A valine near the end of the target's chain lay at the heart of the binding site, offering its backbone to one binder strand and its side chain to a cluster of nonpolar residues. The target was an AsnC/Lrp ligand binding domain-containing transcription regulator from Streptosporangiaceae, and the binder was a 66-residue minibinder. All structures and binding effects described here were computed, not measured.

Target sequence: MTAPVRADVHVRLAPGITTCDYGRRLRGMPGVVGALVVVGDFDLTVRVACDDLRGTMARLRQAGARDLAAELIVRTLLG

Starting binder: DKIRQRISDPESLKDFLKQIEKSKGDEVEVTVDGKSFIIEMPKEQKEQLKELQKAEGDKFKIKIEN

Backbone model:
């Protein structure tokens, strides 16, 4: 019962892949807890909670990402 | 989810990672930009963070949240 690693993964899609297609591919993908279409340098932000962040990022790439930028989420107990 | 701190630049990221590497236990005291935090970082997550650094270098960022 290890706490999962949490991150926001910003995704730039490979040419020809729509956010709709990518969202469909995320459905049921282990570790994905949400996704938001964004405006800017990336096409989506995918929130993940997983036991293997590198493996999850590899799956996000394989689903159609040209680039990923991970922002690891660390919880403060005090601060 | 309130963001207390972002760690975006390579030097701050390296310093944060050094503090994590030197730490023991699941609760880690870190200093970022002159501010101190007690964060939750179990050893399995420390290992994944180290692996992420090897794979991504300084391409990833960290945010500390409540």

In the starting model, binder strand 4 paired with the target's backbone from Ala70 to Thr76, strand 3 ran alongside target Arg75 to Leu78, and helix 2 faced target Leu53 and Arg54. This binder served as the first working design. Below, residues belong to the binder unless identified as the target's.

## Trial 1: Positions 51, 61 and 63

With Glu51 to Trp, Lys61 to Trp and Lys63 to His, predicted affinity sank below that of the working design. Trp51 in helix 2 lay against target Arg54 and Met57, and Trp61 in strand 4 reached target His10 and Ala69. His63 kept the strand pairing but lost the lysine's salt bridge to target Asp8 and its contact with target Ile73. Those losses may have outweighed the added aromatic surface.

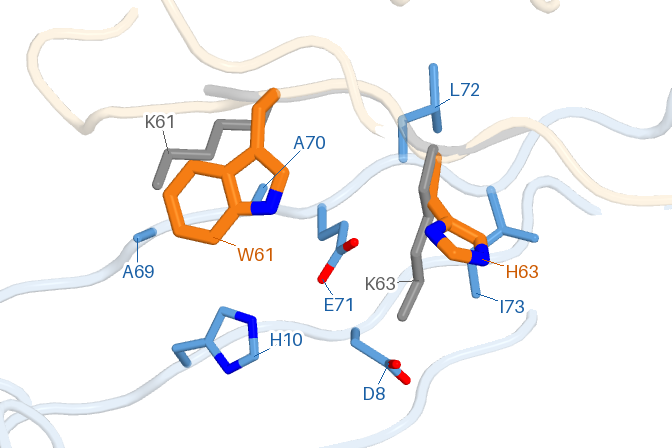
Lys63 to His and Lys61 to Trp, with old side chains in gray, new ones in orange, and target residues including Asp8, His10 and Glu71 in blue. Dashes in these pictures mark polar contacts in a single prediction; the text follows the consensus of the predictions, so the two can differ.

## Trial 2: Positions 37, 44, 56 and 62

Phe37 to Trp, Glu44 to His, Glu56 to Ala and Ile62 to Leu made modelled binding much weaker. Ala56 gave up a salt bridge to target Arg61 and offered nothing in its place, a plausible cost. Trp37 shifted from target Gly79 to Thr76, His44 gained a hydrogen bond to the backbone of target Asp51, and Leu62 touched target Leu72 and Val74 as isoleucine had.

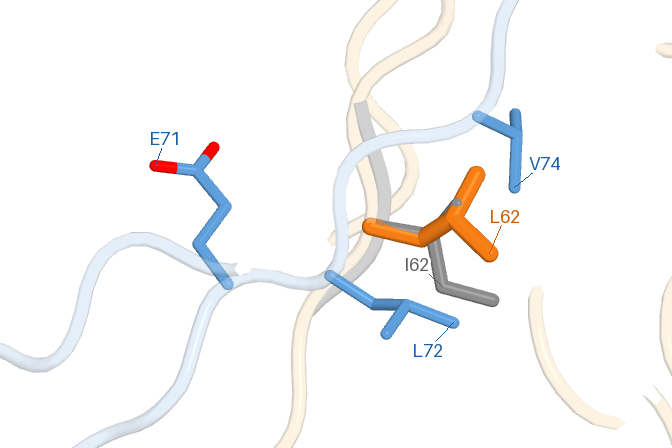
Ile62 to Leu beside target Glu71, Leu72 and Val74.

## Trial 3: Positions 38, 52, 60 and 65

Ile38 to Thr, Leu52 to Tyr, Phe60 to Ile and Glu65 to Lys left the expected affinity lower. Lys65 in strand 4 brought a positive charge close to target Arg47 and Arg75, where it was probably repelled. Thr38 lost touch with target Leu78, while Ile60 still met target Ala70 and Tyr52 made fuller contact with the target's helix.

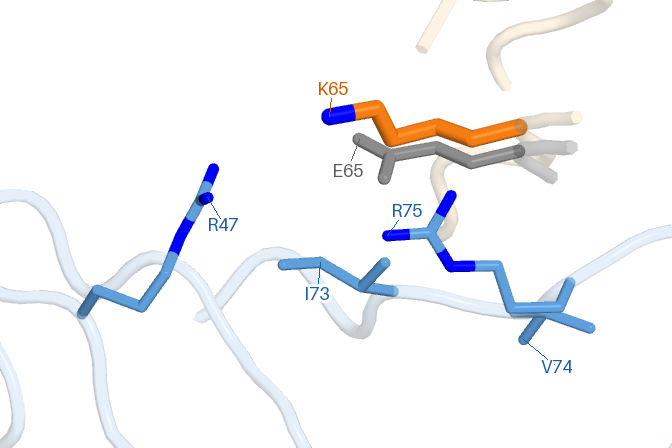
Glu65 to Lys near target Arg47, Ile73 and Arg75.

## Trial 4: Positions 39, 40, 55 and 61

In this binder, Ile39 to Val, Glu40 to Arg, Ala55 to Leu and Lys61 to Gln reduced predicted binding. Val39 still touched target Val74, Arg40 and Gln61 preserved their backbone pairing, and Leu55 moved from target Arg54 to Met57. Nearby, Ile38 lost hydrogen bonds to target Thr76 and Leu78, but helix 2 gained contacts, so no clear cause emerged.

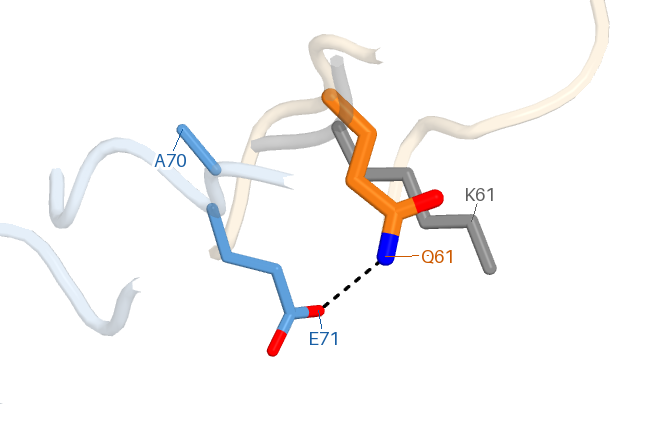
Lys61 to Gln beside target Ala70 and Glu71.

## Trial 5: Positions 39, 59 and 66

With Ile39 to Asn, Lys59 to Phe and Asn66 to Gln, computed affinity fell far below that of the working design. The variant could not be placed reliably on the target. Ile39 in strand 3 had rested against target Val74, and a polar amide probably suited that nonpolar spot poorly, although the two loop swaps may have contributed.

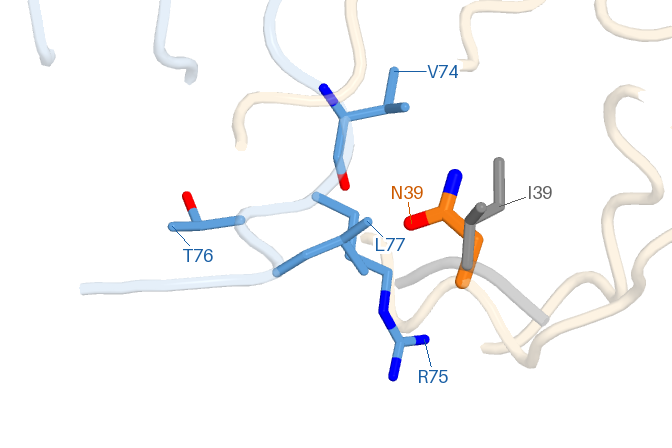
Ile39 to Asn with target Val74 through Leu77.

## Trial 6: Positions 36, 39 and 48

Ser36 to Gln, Ile39 to Ser and Gln48 to Asn made predicted binding far weaker. Again, no dependable bound arrangement emerged. Ser36 had only grazed the target, but Ile39 had covered target Val74, and Gln48 in helix 2 had hydrogen bonded to the backbone of target Asp51 and Leu53. Asparagine, one methylene shorter, might not span that gap.

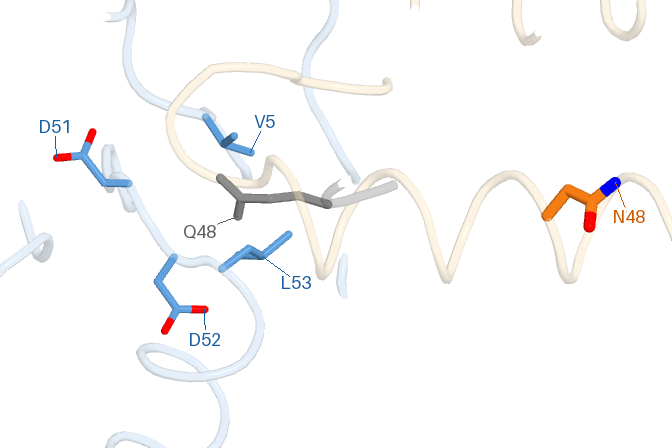
Gln48 to Asn, superimposed on the earlier design's pose, near target Val5, Asp51 and Leu53.

## Trial 7: Positions 55, 60 and 61

By the calculation, Ala55 to Tyr, Phe60 to Ile and Lys61 to His left affinity lower. Tyr55 stayed against target Arg54, but Ile60 traded target Ala70 for Met57, and His61 kept its backbone bonds while losing contact with target Glu71. The start of strand 4 may have fitted less snugly, despite new contacts from nearby Asp58.

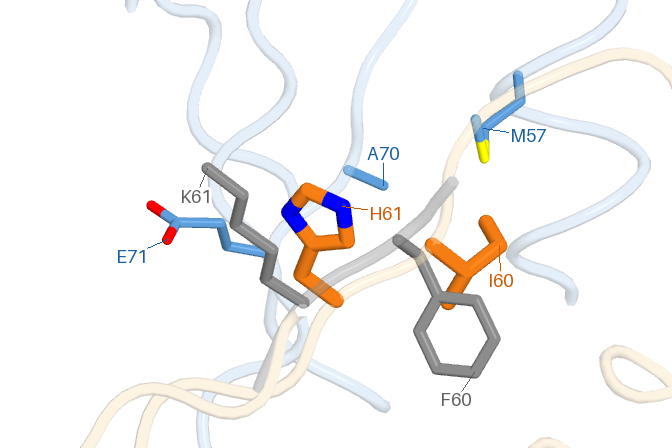
Lys61 to His and Phe60 to Ile with target Met57, Ala70 and Glu71.

## Trial 8: Positions 37, 38, 48 and 61

Phe37 to Lys, Ile38 to Phe, Gln48 to Leu and Lys61 to Ile sharply reduced modelled binding. The complex was too uncertain for its contacts to be read. Leucine's side chain could not have supplied the hydrogen bonds of Gln48, but both pairing strands had also changed, so the cause remained open.

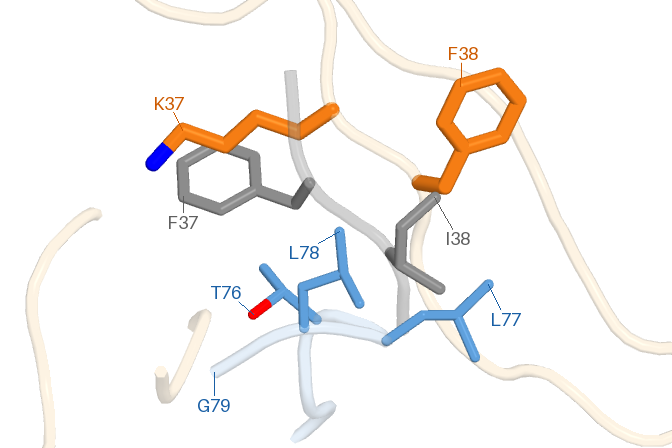
Ile38 to Phe and Phe37 to Lys with target Thr76 through Gly79.

## Trial 9: Positions 38, 52 and 61

The variant carrying Ile38 to Phe, Leu52 to Trp and Lys61 to Arg dropped below the working design in predicted affinity. Trp52 spread across target Leu53, Arg54, Met57 and Leu72, yet Gln45 and Gln48 each lost a hydrogen bond, suggesting that the bulky ring displaced helix 2. Arg61 also lost its backbone pairing with target Ala70, and Phe38 no longer reached target Leu78.

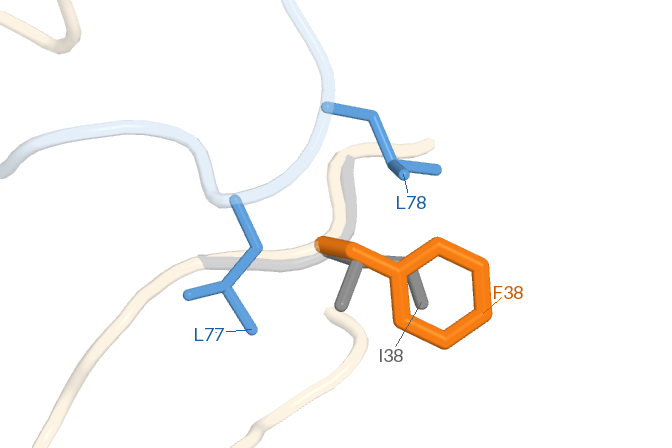
Ile38 to Phe near target Leu77 and Leu78, with the old binder superimposed on the new pose.

## Trial 10: Positions 38, 45, 55 and 60

Ile38 to Leu, Gln45 to Glu, Ala55 to Glu and Phe60 to Leu made computed binding stronger. Where alanine had merely touched target Arg54, Glu55 added a salt bridge. Leu38 retained contact with target Leu77 and Leu78, and Leu60 with target Ala70, while Glu45 lost a hydrogen bond to target Pro4. The new charge pair was a plausible source of the gain, though it was not tested alone. All four swaps entered the working design.

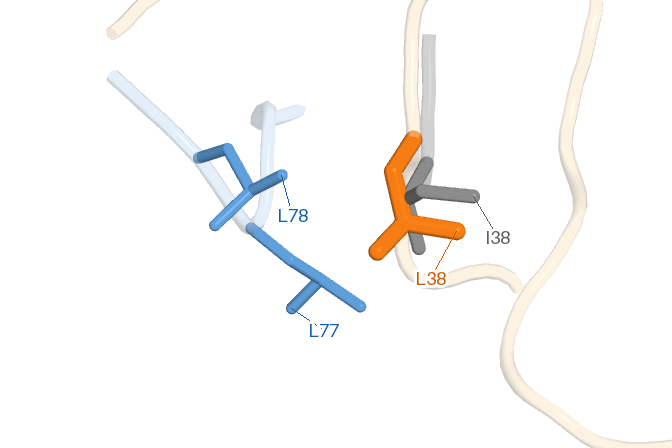
Ile38 to Leu beside target Leu77 and Leu78.

## Trial 11: Positions 38, 59 and 61

Leu38 to Phe, Lys59 to Asn and Lys61 to His left predicted affinity about where it was. Phe38 lost contact with target Leu78, and Asn59 gave up a salt bridge to target Asp67 but paired with the backbone of target Ala70. His61 kept the lysine's contacts, and Lys63 gained a salt bridge to target Glu71. Gains and losses apparently balanced, and the swaps were not kept.

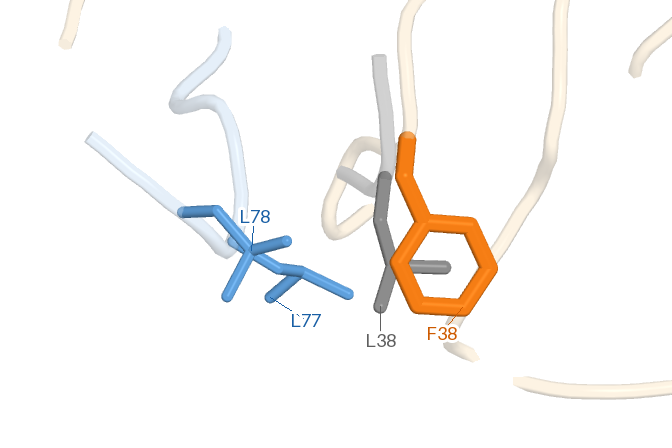
Leu38 to Phe beside target Leu77 and Leu78.

## Trial 12: Positions 4, 45 and 59

In this binder, Arg4 to Tyr, Glu45 to Asn and Lys59 to Glu greatly reduced expected binding. Reversing the charge at loop position 59 removed the salt bridge to target Asp67 and a hydrogen bond to target Leu68. Since neutral asparagine had been tolerated there, repulsion from the aspartate was a possible explanation. Tyr4 settled against target Thr76 and Gly79, while position 45 remained only loosely engaged.

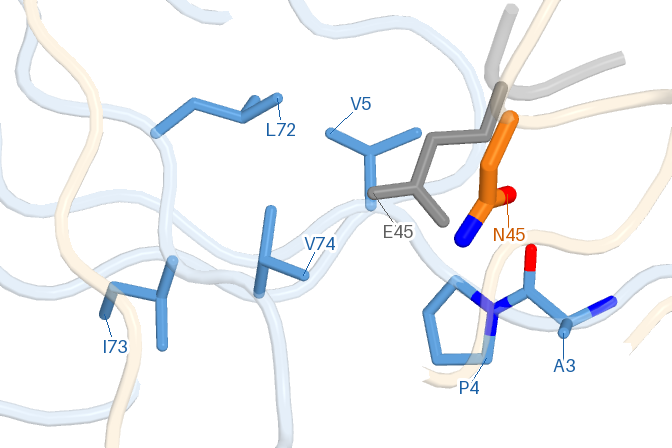
Glu45 to Asn near target Pro4, Val5, Leu72 and Val74.

## Trial 13: Positions 49, 55 and 56

With Leu49 to Phe, Glu55 to Asp and Glu56 to Asp, modelled affinity sank below that of the working design. Phe49 touched target Val74 as well as Leu72. Asp55 kept the salt bridge to target Arg54 but no longer lay against it, and Asp56 lost the bridge to target Arg61. The shorter acids probably had too little reach from helix 2.

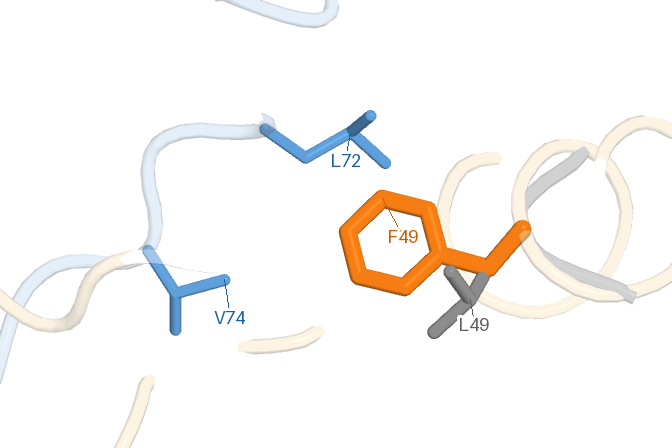
Leu49 to Phe beside target Leu72 and Val74.

## Trial 14: Positions 47, 56 and 62

Glu47 to Lys, Glu56 to Met and Ile62 to Val strengthened predicted binding. Met56 also surrendered the salt bridge to target Arg61, but unlike alanine or aspartate it substituted nonpolar contacts, with target Met57, Ala69 and Ala70. Val62 sat closer against target Val74, Lys59 paired with the backbone of target Ala70, and position 47 had no lasting contact before or after. Improved nonpolar fit may explain the gain, and all three swaps were carried forward.

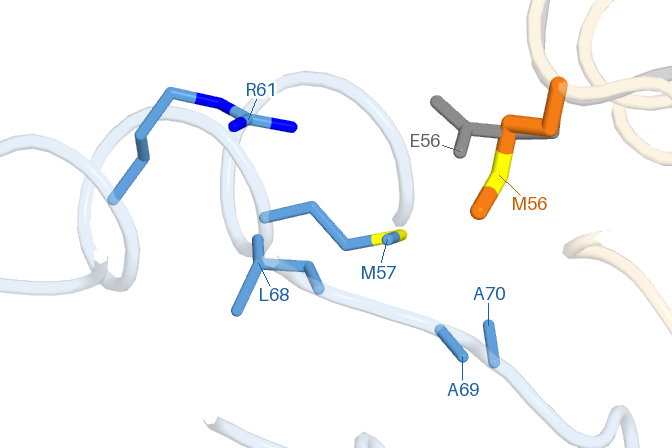
Glu56 to Met among target Met57, Arg61, Ala69 and Ala70.

## Trial 15: Positions 39, 48 and 66

Ile39 to Gln, Gln48 to Tyr and Asn66 to Gln left computed affinity far lower. No trustworthy complex was obtained. A polar group facing target Val74, or a large ring replacing the amide that bonded to target Asp51 and Leu53, could each have been responsible.

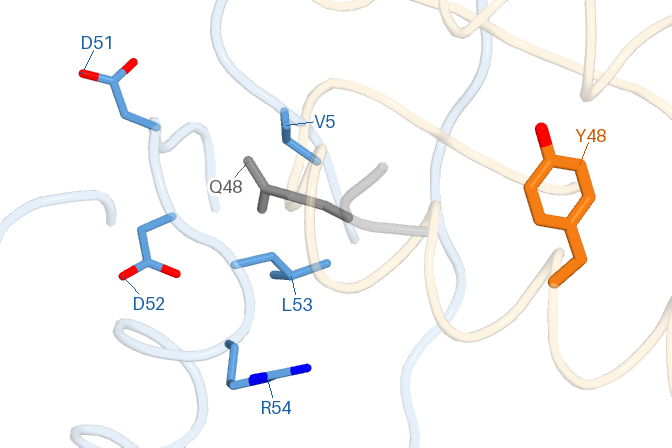
Gln48 to Tyr, superimposed on the earlier design's pose, near target Val5 and Asp51 through Arg54.

## Trial 16: Positions 4, 17 and 44

Arg4 to Leu, Leu17 to Val and Glu44 to Asn boosted predicted binding. Leu4 in strand 1 rested on target Thr76, which arginine had only brushed. Asn44 formed a hydrogen bond to the backbone of target Asp51, where a neutral amide may have approached more easily than the unengaged glutamate. Position 17 in helix 1 stayed out of steady contact. The three swaps were kept together, their separate effects unknown.

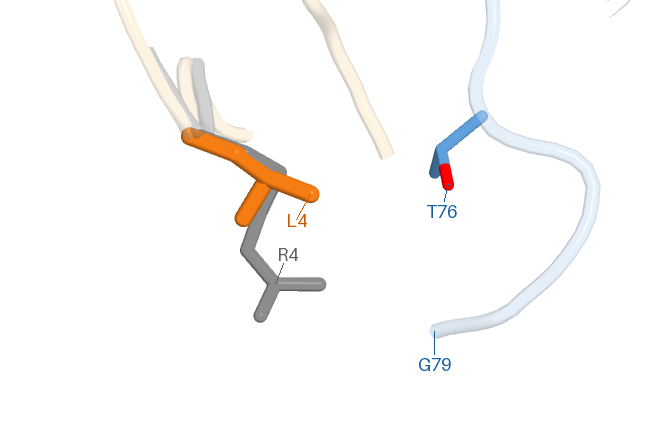
Arg4 to Leu near target Thr76 and Gly79.

## What the target wanted

The best design combined the swaps of trials 10, 14 and 16, and was predicted to bind far better than the starting binder.

Final binder: DKILQRISDPESLKDFVKQIEKSKGDEVEVTVDGKSFLIEMPKNEKKQLKELQKEMGDKLKVKIEN

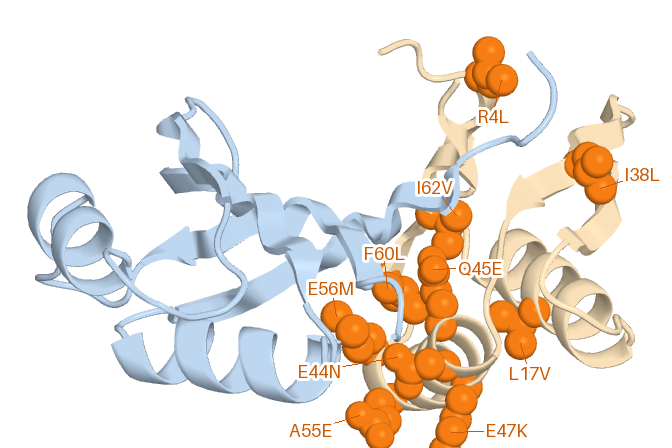
The whole final complex, with the target in pale blue, the binder in pale orange, and side chains that differ from the start as orange spheres.

The predictions favored an interface built on backbone pairing, with binder positions 59, 61, 63 and 65 following target Ala70 to Thr76, and positions 38 and 40 meeting target Leu77 and Arg75. Around this frame they favored moderately sized nonpolar side chains: Ile39, Met41, Leu49 and Val62 around target Leu72 and Val74, Leu52 and Met56 against the target's helix, and leucines at 4, 38 and 60. The preferred polar groups were amides at 44 and 48 for the backbone near target Asp51, glutamate at 55 for target Arg54, and lysines at 59 and 63 for target Asp67, Asp8 and Glu71.

The predictions disfavored variants with a polar residue at 39, a replacement for Gln48, a negative charge at 59, a positive charge at 65, or short side chains at 56. No variant that introduced a new aromatic residue improved on the working design. Because every trial combined several swaps, each of these positional preferences remained an inference.